Engineer: The target is a molybdopterin synthase sulfur carrier subunit from Caldilineaceae: MEVRVRLFATLRQQAGWSQQPLTLPDGATLRDALAEIDRQYPALSIGTRTFYAAVNQEYAKGEQLLRDGDEVAIFPPVSGGGIDERMTRWQDDGTAG

The starting binder is a nanobody, numbered sequentially along its chain: QVQLVESGGGLVQAGGSLKVSCAASGRTSGINAMAWFRQAPGKEREFVSGIIGGGNTYYADSVKGRFTISRDNTKNTVSLQMDSLKPEDTAVYYCAAVYFAIGPPSDPGAYDYWGQGTQVTVSS

Predicted complex (target, then binder):
Amino acid sequence: MEVRVRLFATLRQQAGWSQQPLTLPDGATLRDALAEIDRQYPALSIGTRTFYAAVNQEYAKGEQLLRDGDEVAIFPPVSGGGIDERMTRWQDDGTAG
Amino acid sequence: QVQLVESGGGLVQAGGSLKVSCAASGRTSGINAMAWFRQAPGKEREFVSGIIGGGNTYYADSVKGRFTISRDNTKNTVSLQMDSLKPEDTAVYYCAAVYFAIGPPSDPGAYDYWGQGTQVTVSS
């Protein structure tokens, strides 16, 4: 299956791109997608930092199953610490993060 | 392909101290976050403490000032020093880990790997 990866803020700047396709085995989870992103784009160093992820514009956890055509968005944390699990940066900000 | 093994649980009197440790083995390179959760009889599993990123630590309000989490970078080991223990700290303590620290560390769904747990019993 194929998903679309979107990068925001400093991740986009570090990668030099904002969107890329990603091929995954059928039945892959968000964690599997992140592992493949880390393998293909090691300069992003996502395995050594905290971040937030969304699938189809909803914040998601590593165990979430992905489907063909899903969009996986990755956001760096912003200054001021983390975010409560009930509050999402995506919903509150609505702009660049 | 990560295995977590807790150790150091036991019986301790109220007001006493205990240290539990969690050793990660297998494919441990790149583990970004490790945490402790606990589950007392008849209660839901709850977050105790976590350590993520470059060493940032987090604590549940009920343990702040009494518990200290630390990580040994050379051994992929996380430890929880528990001081001023109370009977309500009695629980099975579970170690958890994940490669990619997504969202708040207090969410058990953020962690992919779990240990079998170690019993901590605080006598009154």

Which site are we discussing?

Analyst: It spans the target's helical residues Leu30, Arg31, Leu34, Ala35 and Asp38, a loop from Ile46 to Phe51, the strand residues Tyr52 and Ala53, and a loop from Ala60 to Gly62. All structures and outcomes here come from computational prediction, not from measurement. The starting design, our first reference, has no reliable pose on the target.

Engineer: What do G103R and Y113N do together in the binder's CDR3?

Analyst: Without a pose, neither old residue has known contacts. The variant ranks lower. It also lacks a reliable pose, so contacts cannot explain the drop, and neither mutation can be singled out.

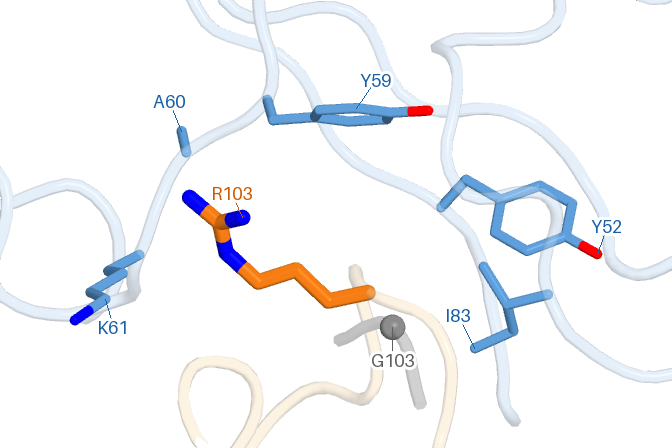
G103R near target Tyr52, Tyr59 and Lys61, with the old side chain gray, the new one orange and target residues blue. Dashes in these pictures mark polar contacts in a single prediction; the text counts only contacts that most of the models share.

Engineer: How about Y99V?

Analyst: Tyr99, in CDR3, has no assignable partner. Trading its ring for a small branched side chain is predicted to be neutral, and the placement stays uncertain.

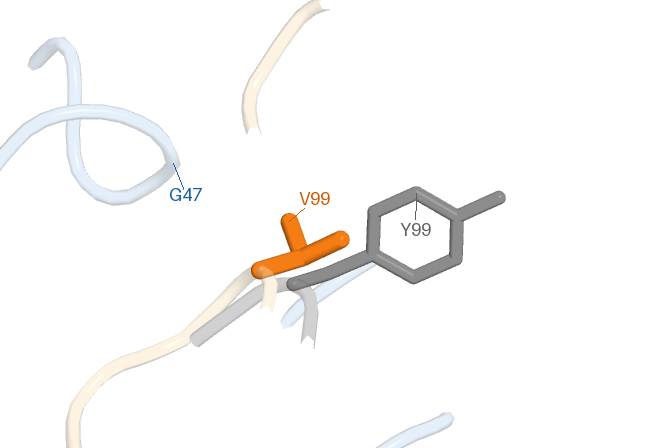
Y99V with target Gly47.

Engineer: And Y113K on its own?

Analyst: This puts a positive charge in place of the unplaced CDR3 tyrosine. The variant ranks about the same, again without a dependable pose.

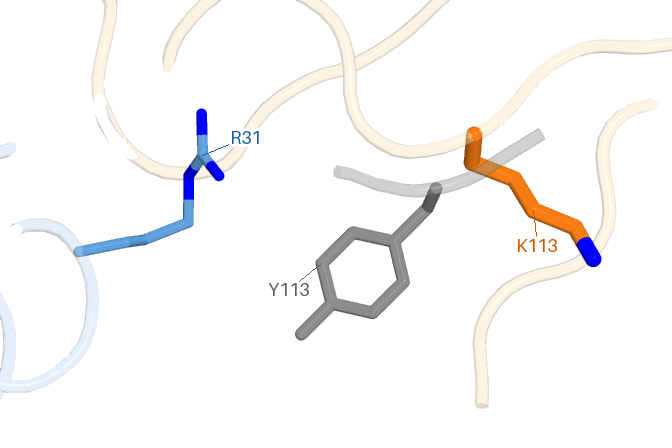
Y113K with target Arg31.

Engineer: What happens with the charge reversal D107K?

Analyst: Asp107, also in CDR3, has no defined contacts at this stage. Predicted affinity is essentially unchanged. With neither design reliably docked, that says little about which charge suits the position.

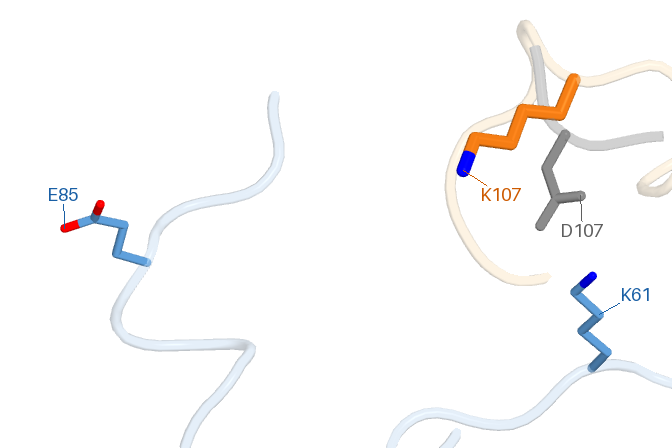
D107K with target Lys61 and Glu85.

Engineer: What about F100Y with D112E?

Analyst: Neither CDR3 residue has known contacts beforehand. One gains a hydroxyl, and the other lengthens by a carbon. The variant is a better predicted binder and becomes the reference.

A defined pose now appears. The binder's Tyr100 lies against target Leu34, Ala35, Asp38, Ile46, Gly47 and Phe51, and hydrogen-bonds to Asp38. Its Glu112 forms a salt bridge with target Arg31, though it also sits near the like-charged Glu63. Tyrosine plausibly suits a hydrophobic patch with an acidic rim, and glutamate may reach Arg31 more easily than aspartate, but the credit cannot be divided between them.

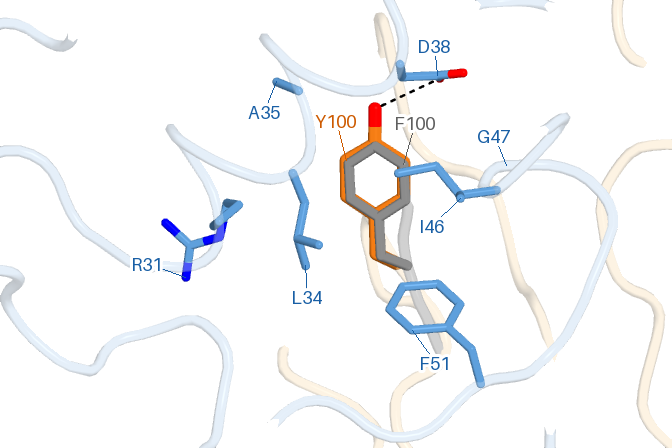
F100Y with target Leu34, Ala35, Asp38, Ile46 and Phe51.

Engineer: How does Y100M fare?

Analyst: It replaces the ring that covers that patch and bonds to Asp38. Predicted affinity decreases sharply, and the pose is no longer reliable. Methionine is hydrophobic but lacks both the flat ring and the hydroxyl, which suggests that hydrophobicity alone is insufficient.

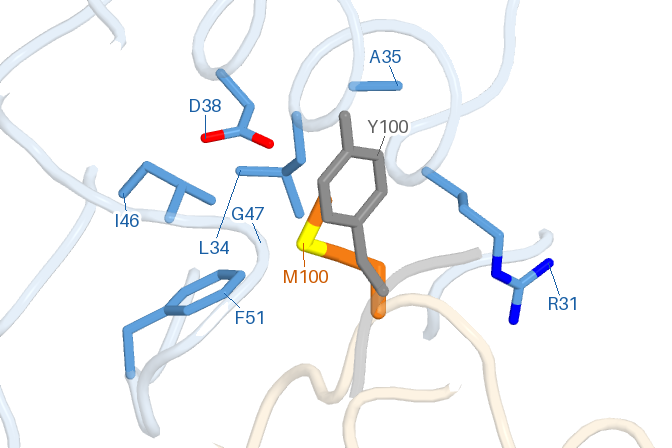
Y100M with target Leu34, Asp38, Ile46 and Phe51.

Engineer: And A101F, next door?

Analyst: The binder's Ala101 rests on target Thr50 and makes a backbone-to-backbone hydrogen bond with Phe51. The variant ranks far worse, with no trustworthy placement. Backbone pairing holds the chains close together, so there may be little room for a ring.

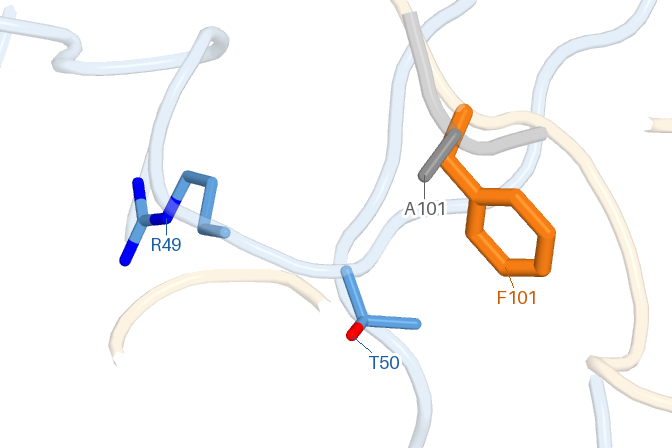
A101F with target Arg49 and Thr50.

Engineer: What does A110I do?

Analyst: Ala110, further along CDR3, has no consistent contact with the target. The mutation is predicted to be strongly beneficial and joins F100Y and D112E in the reference. Ile110 only grazes target Lys61, too little to explain such a gain. The larger side chain might steady the loop's own shape, but that is conjecture.

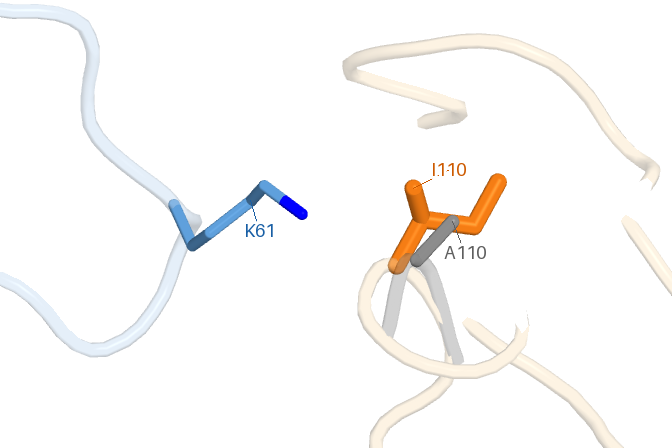
A110I with target Lys61, the old binder overlaid on the new pose.

Engineer: Suppose we combine Y58F and G103T.

Analyst: The binder's Tyr58, in CDR2, just brushes target Thr50, while its Gly103 makes a backbone hydrogen bond with Phe51. This pair ranks much lower and has no dependable pose. A branched side chain could disturb the close backbone approach at 103, although the loss of the hydroxyl at 58 may also contribute.

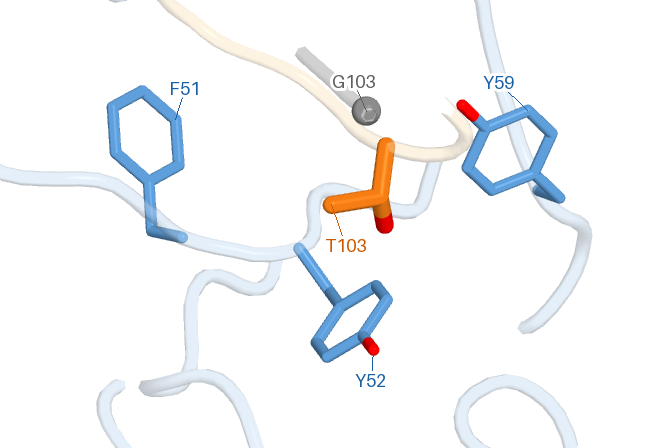
G103T with target Phe51, Tyr52 and Tyr59.

Engineer: What about Y59F with Y100R?

Analyst: The binder's Tyr59, in CDR2, makes no lasting target contact, whereas Tyr100 occupies the patch beside Asp38. The variant is a far poorer predicted binder, and its placement is uncertain. Arginine could in principle pair with Asp38, but it would bring a charge among hydrophobic residues. That makes Y100R the likelier cause, though it is not isolated here.

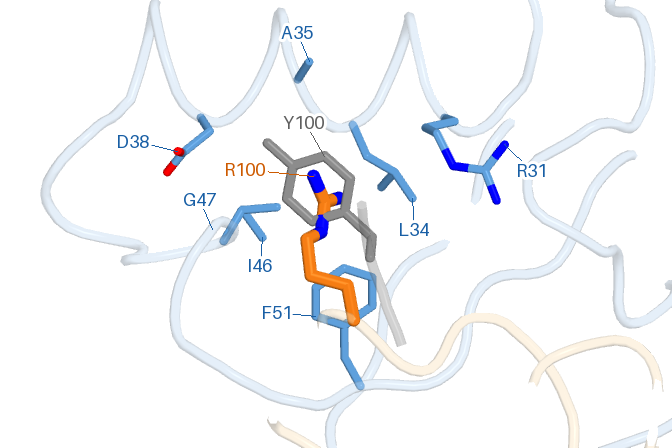
Y100R with target Arg31, Leu34, Asp38 and Phe51.

Engineer: How does A101E compare?

Analyst: This again replaces the alanine that touches target Thr50 and pairs with Phe51. Predicted affinity decreases. Glu101 keeps both contacts and adds a hydrogen bond to Thr50, but the binder's Pro105 loses its packing on that threonine. Glu112 also no longer sits near target Glu63, which should if anything help. Taken with A101F, this suggests that larger side chains crowd the area, at a cost the extra hydrogen bond does not repay.

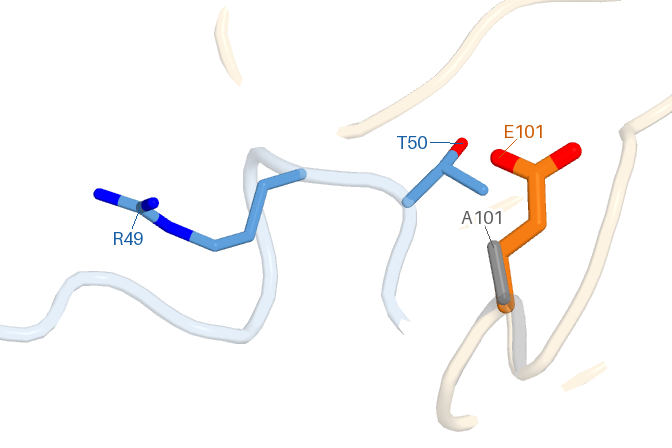
A101E with target Arg49 and Thr50.

Engineer: And Y58R together with I102W?

Analyst: Tyr58 has only its light touch on target Thr50, but Ile102, in CDR3, nestles among target Leu34, Phe51, Tyr52, Ala53 and Lys61. The combination is predicted to be strongly deleterious, leaving no reliable pose. Tryptophan may be too large for the space isoleucine fills, though the arginine could share the blame.

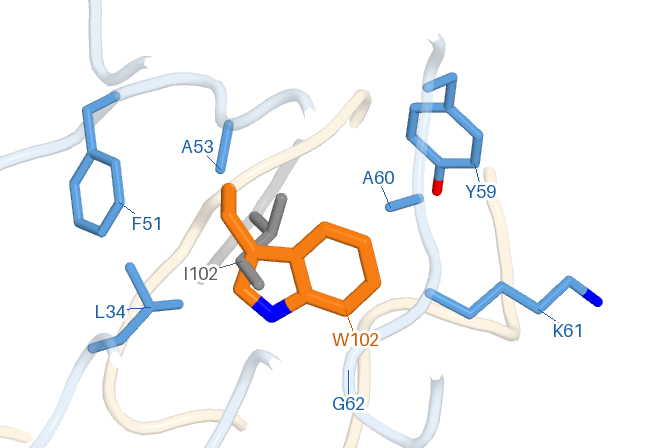
I102W with target Leu34, Phe51, Ala53 and Lys61.

Engineer: What comes of Y59Q?

Analyst: The binder's Tyr59 has no regular partner on the target. The variant ranks level with the reference and is not carried forward. Gln59 finds no steady partner either, and although Ile102 picks up a contact with target Leu30, no net benefit follows. Position 59 seems not to need its ring.

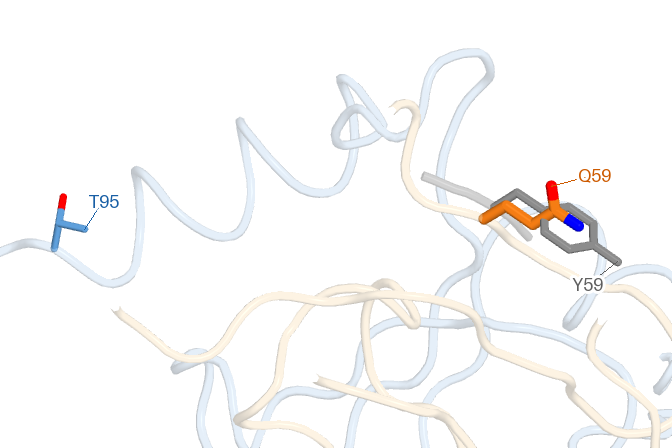
Y59Q with target Thr95.

Engineer: What does Y100D do?

Analyst: It puts a short acid in place of the tyrosine that packs on the target's helix and loop. The variant ranks far lower, and no dependable pose remains. Aspartate would cover little of the hydrophobic surface and could repel target Asp38.

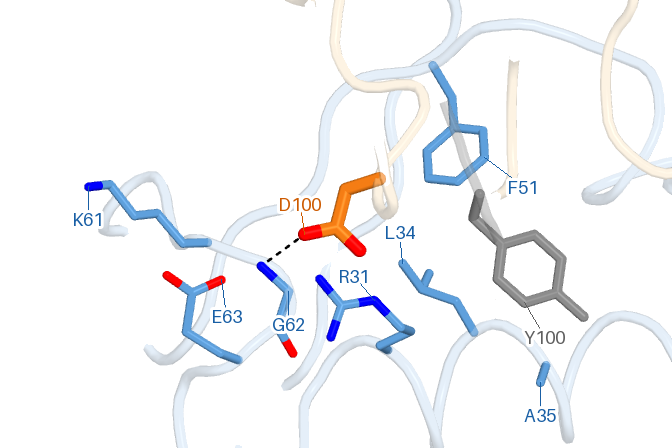
Y100D with target Arg31, Leu34, Ala35 and Phe51.

Engineer: And I102K?

Analyst: This changes only the isoleucine seated by target Leu34, Phe51 and Ala53. Predicted affinity falls steeply, and the binder can no longer be placed with confidence. Burying a charge there is probably costly, especially near target Lys61. Along with the tryptophan variant, this points to a compact hydrophobic side chain.

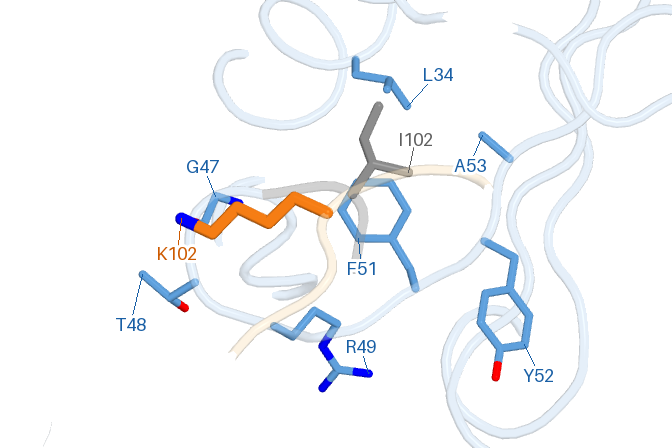
I102K with target Leu34, Phe51, Tyr52 and Ala53.

Engineer: What about G103E alone?

Analyst: Gly103 contacts target Phe51 through its backbone. The mutation makes a much poorer predicted binder with no settled pose. With no accompanying change, this shows that position 103 is itself sensitive. Glycine may allow a close approach or a backbone shape that larger residues cannot, which would fit the threonine variant too.

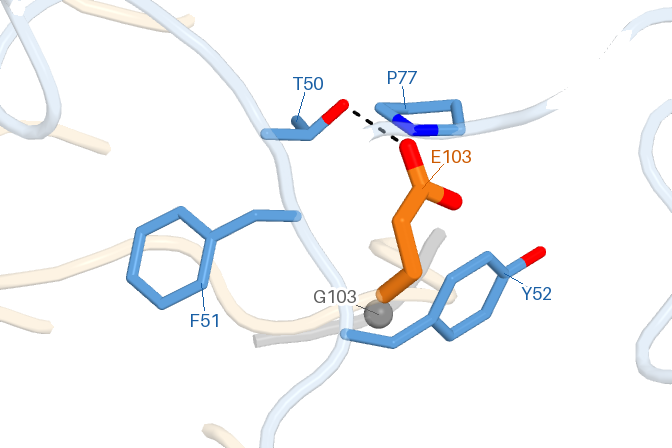
G103E with target Thr50, Phe51 and Tyr52.

Engineer: How do N32T and G103Y fare as a pair?

Analyst: The binder's Asn32, in CDR1, lies against target Gly47, and Gly103 has its backbone bond to Phe51. The variant ranks much worse and lacks a reliable pose. Losing the glycine could be enough to account for this, so the effect of Thr32 remains unknown.

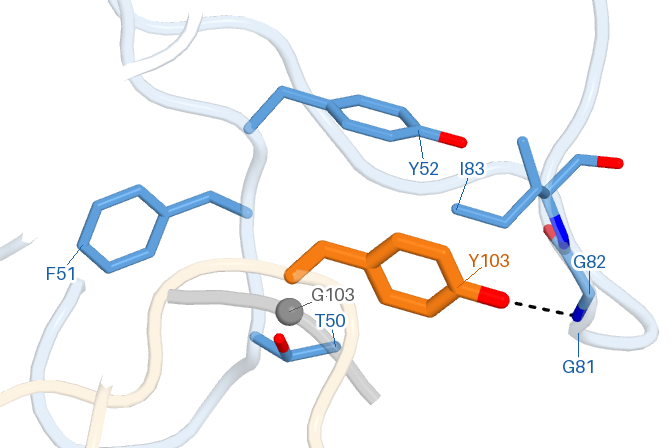
G103Y with target Thr50, Phe51 and Tyr52.

Engineer: What happens with G54N?

Analyst: Gly54, in CDR2, has no persistent target contact. Predicted affinity increases, and this variant becomes the reference. The pose shifts, and Asn54 makes a backbone-to-backbone hydrogen bond with target Thr48. The binder's Asn32 now packs on Thr48 and hydrogen-bonds to the backbone of Gly47 and Arg49, while its Tyr99 loses contact with target Arg31. Because the new bond at 54 uses the main chain, the gain probably comes from seating CDR1 and CDR2 better against the target loop.

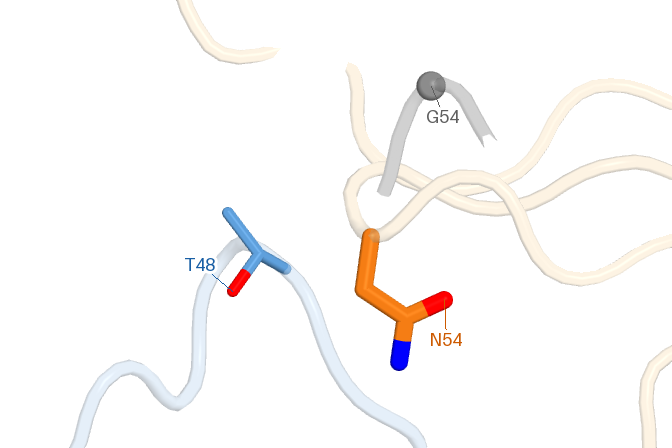
G54N with target Thr48, the old binder overlaid on the new pose.

Engineer: And Y100K?

Analyst: Tyr100 still has its hydrophobic contacts and its bond to target Asp38. Lysine there is predicted to be highly deleterious, and the pose becomes unreliable. A possible salt bridge to Asp38 apparently cannot replace the ring's packing, in line with the other replacements of this tyrosine.

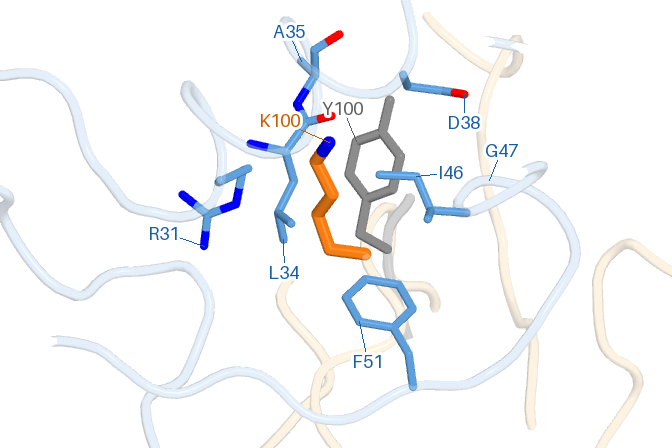
Y100K overlaid on the earlier design's pose, with target Leu34, Asp38, Ile46 and Phe51.

Engineer: Which design comes out best overall?

Analyst: The one carrying G54N, F100Y, A110I and D112E. It ranks far higher than the start and has a confidently predicted interface. Its sequence is: QVQLVESGGGLVQAGGSLKVSCAASGRTSGINAMAWFRQAPGKEREFVSGIIGNGNTYYADSVKGRFTISRDNTKNTVSLQMDSLKPEDTAVYYCAAVYYAIGPPSDPGIYEYWGQGTQVTVSS

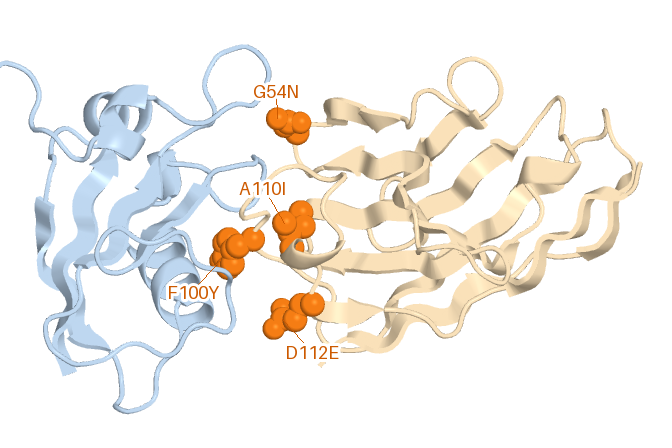
The final complex, with the target pale blue, the binder pale orange and the side chains that differ from the start as orange spheres.

Engineer: So what does this target want from a binder?

Analyst: The predictions favor an interface centered on binder residues 100 to 103. Position 100 suits tyrosine, with its ring on the patch around target Leu34, Ile46 and Phe51 and a hydrogen bond to Asp38. Position 102 suits a compact hydrophobe such as isoleucine, against target Leu30, Leu34, Phe51 and Ala53. Alanine at 101 and glycine at 103 are favored where the backbone pairs with target Phe51.

Around that core, the binder's Asn32 and Asn54 hydrogen-bond to the backbone of target residues 47 to 49. Its Ile52 and Pro105 pack on target Thr50, and Pro104 on Tyr52. The acids Asp107 and Glu112 meet target Lys61 and Arg31 respectively, although their individual worth is not established. Isoleucine is strongly favored over alanine at 110, for reasons the contacts leave open.

The predictions disfavor methionine or a charge at 100, a charge and probably extra bulk at 102, and larger side chains at 101 or 103.